The starting design was a helical minibinder of 78 residues, and its target was a Chloroflexota monooxygenase, or possibly one domain of it.

Target sequence: MSDMLLQLNFKYNVTSAEYEGAVSPLADQFAAVPGLRWKIWMINETESEAGGIYLFEDEASLKALLESELAAGVMAHPALSDFSVKTFAVMDALTVVTRGPVG

Starting binder: LEELRRELRRLKRKRKRFFKYVKERFEELERMARAGDGEGARREAEELRKVFRNVSEAFRIMIRKTELKIEAAEAAAQ

Two binder helices lay against a target helix and the loop after it. On the first, K14 and F18 met target A76, Y21 touched A72 and hydrogen-bonded to E69, and R25 formed a salt bridge with E69. The second ran from target E69 past G73 to P78 and A79, with binder K65 pairing with target E18. All structures and changes in binding described here were computed, not measured.

## Step 1: Positions 44 and 47

E44→T/E47→R replaced two binder glutamates, the first near target E69 and the second packed against it. Predicted binding was stronger, and this became the running best. T44 packed on E69 and R47 only grazed it, while binder Y21 lost its hydrogen bond there. Relief of charge repulsion probably explained the gain.

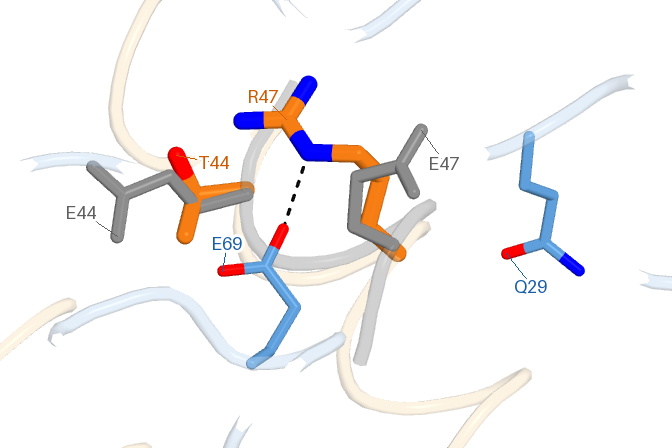
E44→T/E47→R near target Q29 and E69, with old side chains gray, new ones orange and target residues blue. Only one of the repeated predictions is pictured each time, with dashes for its possible hydrogen bonds; only those that persist from model to model count as bonds in the text.

## Step 2: Positions 14 and 50

In K14→R/K50→V, the first lysine had packed on target A76 and hydrogen-bonded to the H77 and L80 backbone; the second had no steady contact. The pair weakened predicted binding. R14 bonded to the A76 and H77 backbone, V50 met target Q29, and binder V51 reached L70. These contacts did not clearly explain the loss.

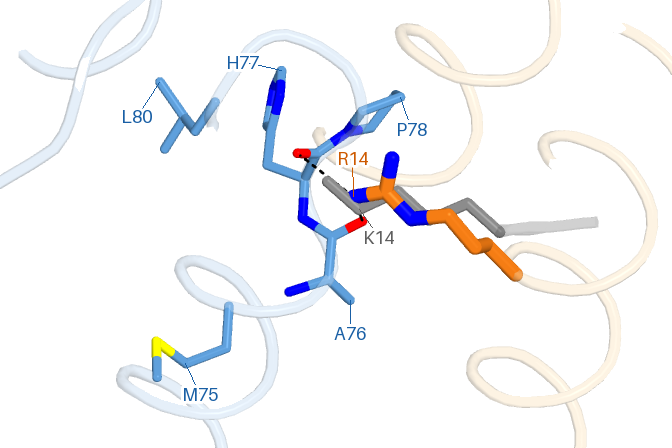
K14→R beside target A76, H77 and L80.

## Step 3: Positions 7, 58 and 62

Before E7→Q/A58→S/M62→D, binder E7 brushed target N13, A58 lay on H77 and P78, and M62 covered P78 and A79. Predicted binding was far weaker, and the binder could not be placed reliably. Polar groups, especially aspartate, probably suited the nonpolar proline and alanine poorly.

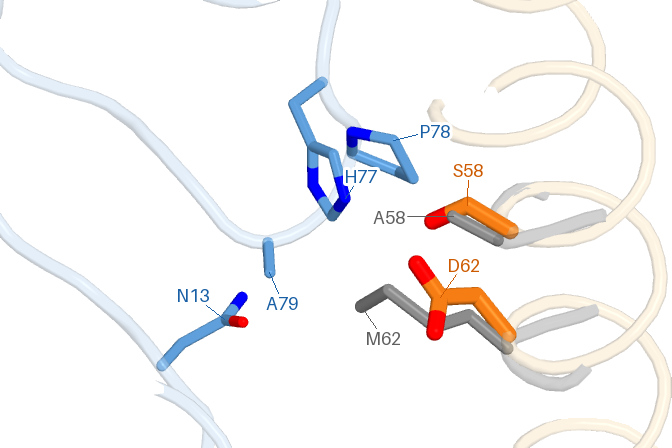
A58→S/M62→D overlaid on the earlier pose, near target H77, P78 and A79.

## Step 4: Positions 30 and 54

E30→R/N54→F changed two binder residues without lasting target contacts. The variant was predicted to bind more weakly. R30 stayed clear of the target, while F54 packed on A22, L26 and H77. That looked chemically reasonable, so the cause was unclear.

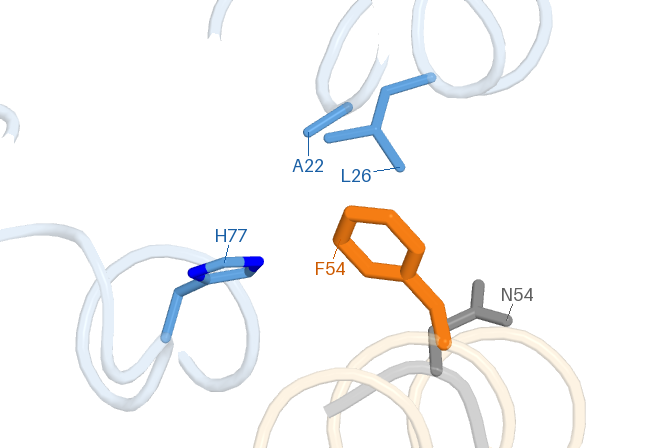
N54→F with target A22, L26 and H77.

## Step 5: Positions 51 and 62

V51→I/M62→Y enlarged the residues resting on target E69 and on P78 and A79, respectively. Much weaker predicted binding followed. Both kept their partners, and Y62 added target V14. The extra bulk may have kept the helix from seating well.

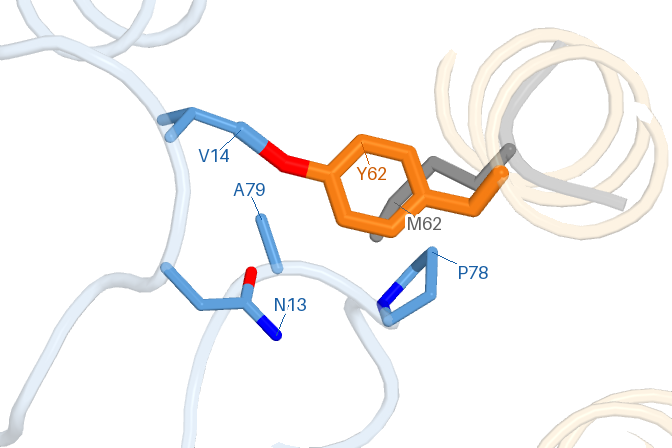
M62→Y beside target V14, P78 and A79.

## Step 6: Positions 7 and 14

E7→A/K14→F removed a glancing contact with target N13 and the lysine bonded to the H77 and L80 backbone. Predicted binding became far weaker, with no dependable pose. Phenylalanine's side chain cannot donate hydrogen bonds, which may have cost the binder its hold on the loop.

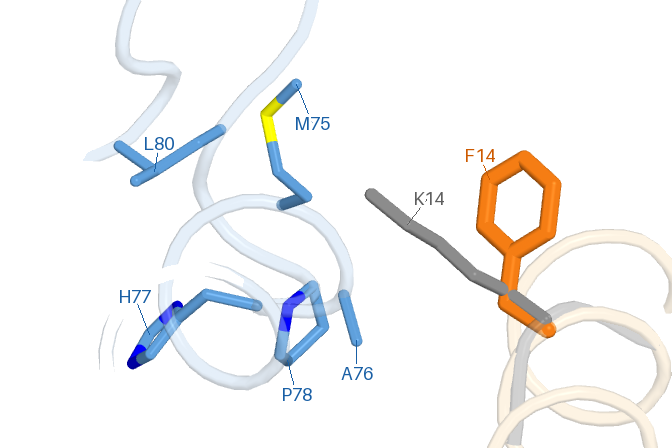
K14→F superposed on the earlier pose, beside target A76, H77 and L80.

## Step 7: Positions 11, 51 and 59

Next came L11→F/V51→K/F59→W. Binder L11 had skimmed target P78, V51 had packed on E69, and F59 on P78. This variant was predicted to bind much more weakly, and its placement was uncertain. Larger rings may have crowded P78, or the lysine may have fitted badly despite the nearby acid.

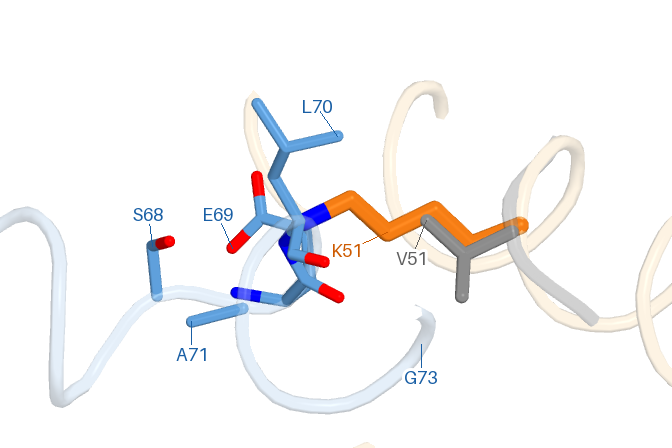
V51→K laid onto the earlier pose, near target E69, L70 and G73.

## Step 8: Positions 14, 48 and 59

K14→R/L48→F/F59→N altered the lysine at the target loop, the leucine on E69 and the ring on P78. Predicted binding weakened sharply. R14 bonded to the backbone of target M75, H77 and L80, while F48 and N59 kept the old partners. Asparagine probably covered the proline less well than a ring, though F48 could also have contributed.

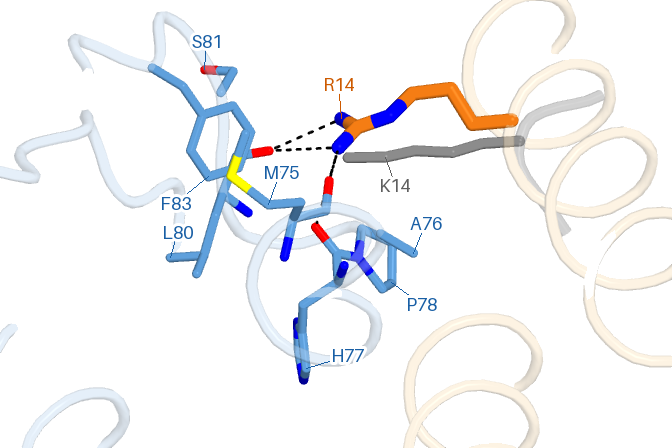
K14→R with target M75, H77 and L80.

## Step 9: Positions 14, 44 and 58

K14→W/T44→R/A58→M put larger side chains where the binder met target A76 and the loop backbone, E69, and H77 and P78, respectively. The prediction was for far weaker binding, without a trustworthy arrangement. Lost lysine hydrogen bonds and crowding at position 58 were both plausible causes.

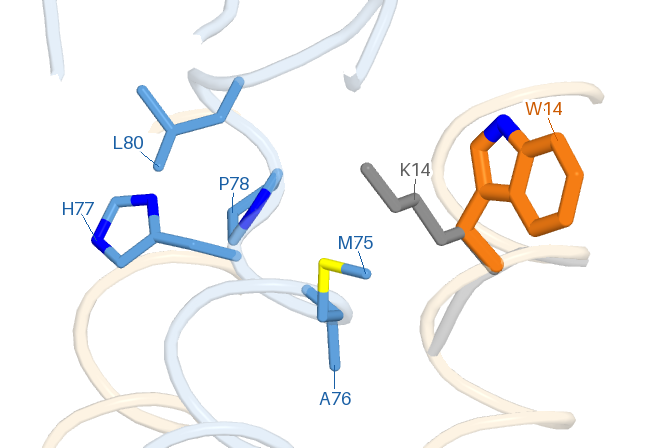
K14→W overlaid on the earlier pose, near target A76, H77 and L80.

## Step 10: Positions 14, 54 and 58

K14→R/N54→F/A58→G changed the loop-binding lysine, an asparagine with no steady partner, and the alanine on target H77 and P78. Predicted binding strengthened, making this the running best.

F54 spread across target A22, V23, L26, G73, V74 and H77, while G58 hardly touched the loop. R14 bonded to the A76 backbone and packed on P78. Binder R47 gained a backbone hydrogen bond with target Q29, V51 reached L70, and M62 reached N13. Glycine, a helical turn from F54, may have let the ring settle further into this largely nonpolar patch than in step 4, although no mutation was tested alone.

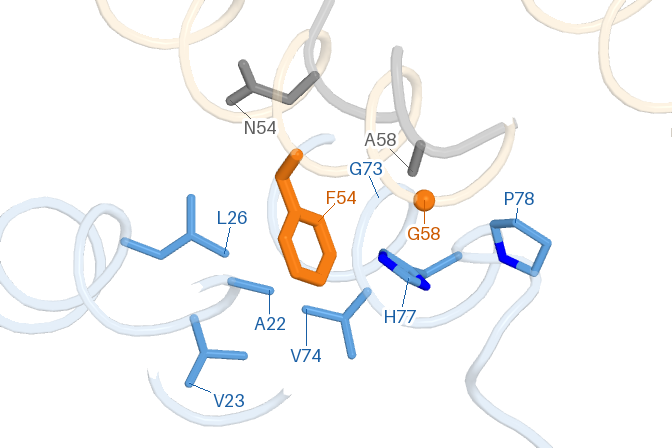
N54→F/A58→G against target A22, V23, L26, G73, V74, H77 and P78.

## Step 11: Positions 21 and 54

Y21→F/F54→S changed a tyrosine that now just brushed target E69 and the ring filling the nonpolar patch. Predicted binding was much weaker. F21 packed on target A72, but S54 only skimmed A22 and H77. New contacts from binder R14, K50 and V55 apparently could not make up for the vacated patch.

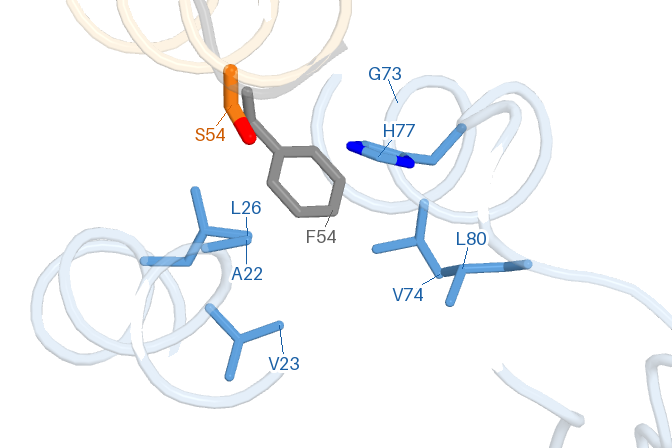
F54→S facing target A22, L26 and H77.

## Step 12: Positions 48, 54 and 59

L48→F/F54→Y/F59→M involved the residues on target E69, the nonpolar patch and P78. Binding was predicted to be far weaker, and no reliable pose emerged. The tyrosine hydroxyl may have been awkward to bury, but either accompanying mutation could also have disturbed packing.

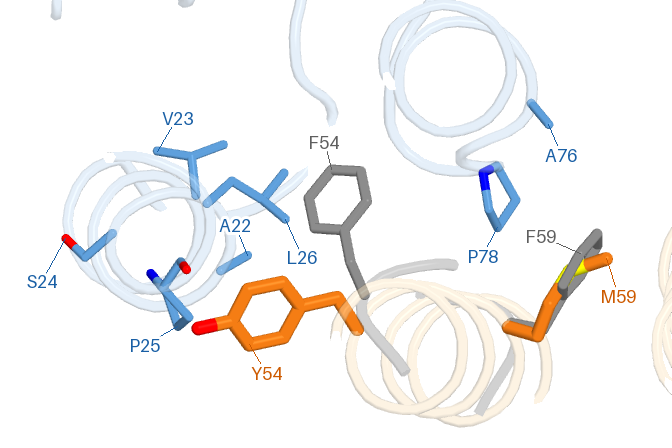
F54→Y/F59→M superposed on the earlier pose, near target A22, V23, L26 and P78.

## Step 13: Positions 25, 54 and 59

R25→N/F54→Q/F59→V replaced the salt-bridge partner of target E69 and the rings on the patch and P78. The result was much weaker predicted binding, with the binder's position unresolved. Giving up a charge pair and both aromatic contacts probably left too little to anchor it.

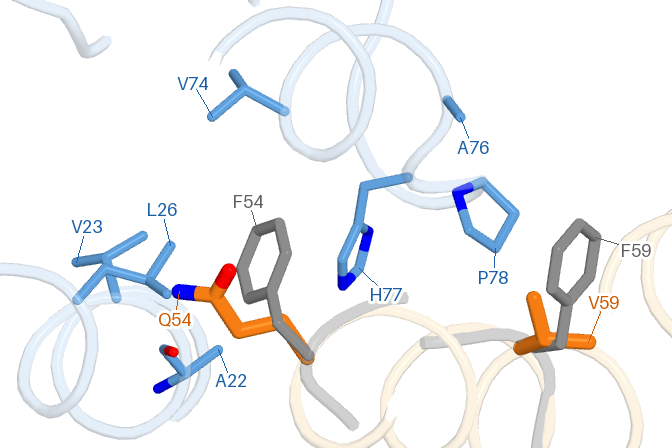
F54→Q/F59→V laid onto the earlier pose, beside target V23, L26, H77 and P78.

## Step 14: Positions 25, 54 and 55

R25→N/F54→Y/V55→I changed the arginine paired with target E69, the ring in the patch and the valine on G73. Predicted binding came out far weaker. N25 lost steady contact, Y54 kept most of the patch and bonded to the target V74 backbone, and I55 added A76. Binder V51 moved from L70 to G73. The missing salt bridge or altered packing probably outweighed the new hydrogen bond.

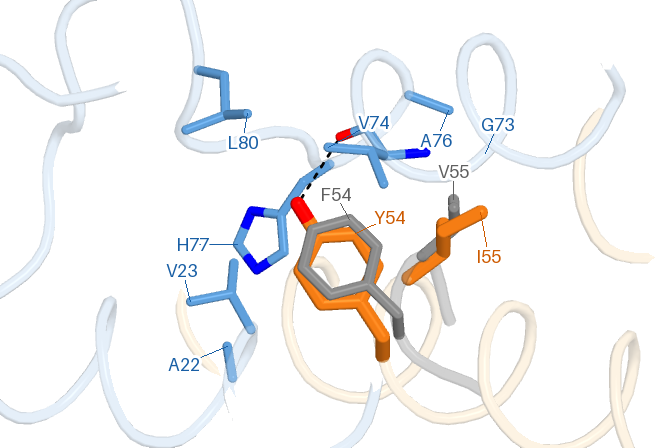
F54→Y/V55→I with target V23, G73, V74, A76 and H77.

## Step 15: Positions 54, 59 and 65

F54→R/F59→Y/K65→P replaced the rings on the patch and target P78, and the lysine paired with target E18. Predicted binding weakened greatly, and the pose shifted. R54 packed only on L26, and P65 had no steady partner. Y59 and R14 gained bonds to the target backbone, and R47 paired with E69. These probably could not offset a charge in the nonpolar patch, the lost E18 bridge and a proline within the helix.

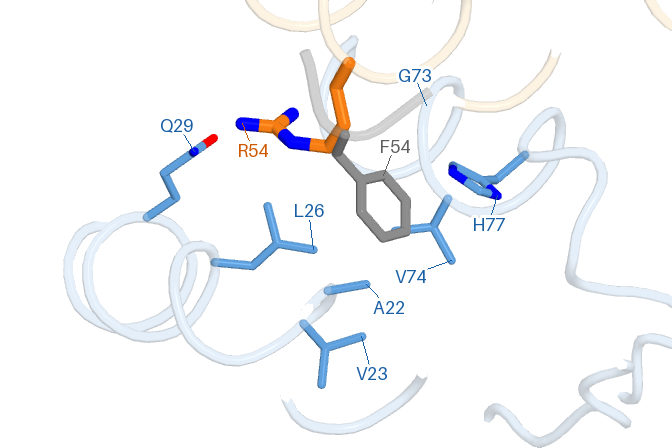
F54→R near target A22, V23, L26 and H77.

## Step 16: Positions 32 and 50

M32→R/K50→V changed a methionine without steady contact and a lysine that grazed target P25, L26 and Q29. Predicted binding was stronger, and this became the running best. R32 remained off the target, V50 packed on Q29, and binder R47 reached L70 while losing its backbone bond with Q29. F54 no longer packed on V74, nor M62 on N13. Valine may have fitted better with F54 present than in step 2, but an indirect effect of R32 remained possible.

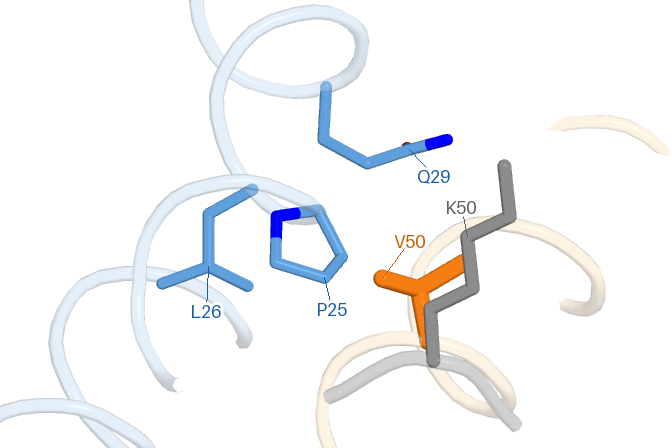
K50→V beside target P25, L26 and Q29.

## The final design

The best design overall combined steps 1, 10 and 16, carrying K14→R/M32→R/E44→T/E47→R/K50→V/N54→F/A58→G. Its predicted binding was far stronger than the start's, and its interface was modelled with confidence.

Final binder: LEELRRELRRLKRRRKRFFKYVKERFEELERRARAGDGEGARRTAERLRVVFRFVSEGFRIMIRKTELKIEAAEAAAQ

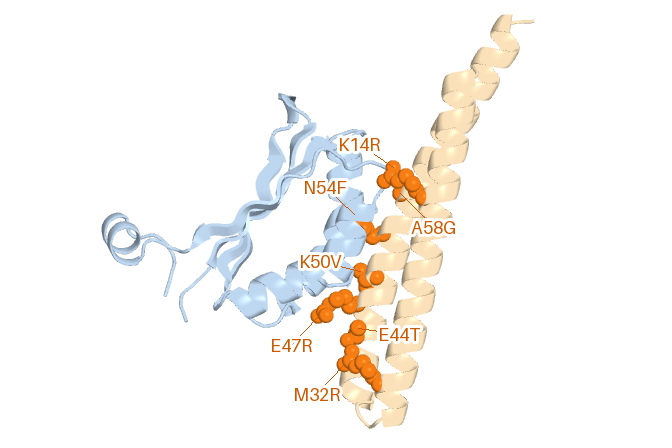
The final complex, with the target pale blue, the binder pale orange and side chains differing from the start as orange spheres.

## What this target wants

The predictions favored phenylalanine at binder position 54, covering target A22, V23, L26, G73 and H77, together with glycine at 58. Around it they favored nonpolar packing: binder V50 on target Q29, L48 and V51 at E69, V55 on G73 and A76, F18 on A76, and F59 and M62 on the P78 loop. The preferred polar contacts were a basic hydrogen-bond donor at 14 for the target backbone, and salt bridges from binder R25 to target E69 and from K65 to E18.

They disfavored acids near target E69, aromatics at binder 14, polar replacements at 54, substitutions at 59, and extra bulk at 48, 51, 58 or 62. Because every step combined mutations, these preferences are inferences, and some probably depend on neighboring residues.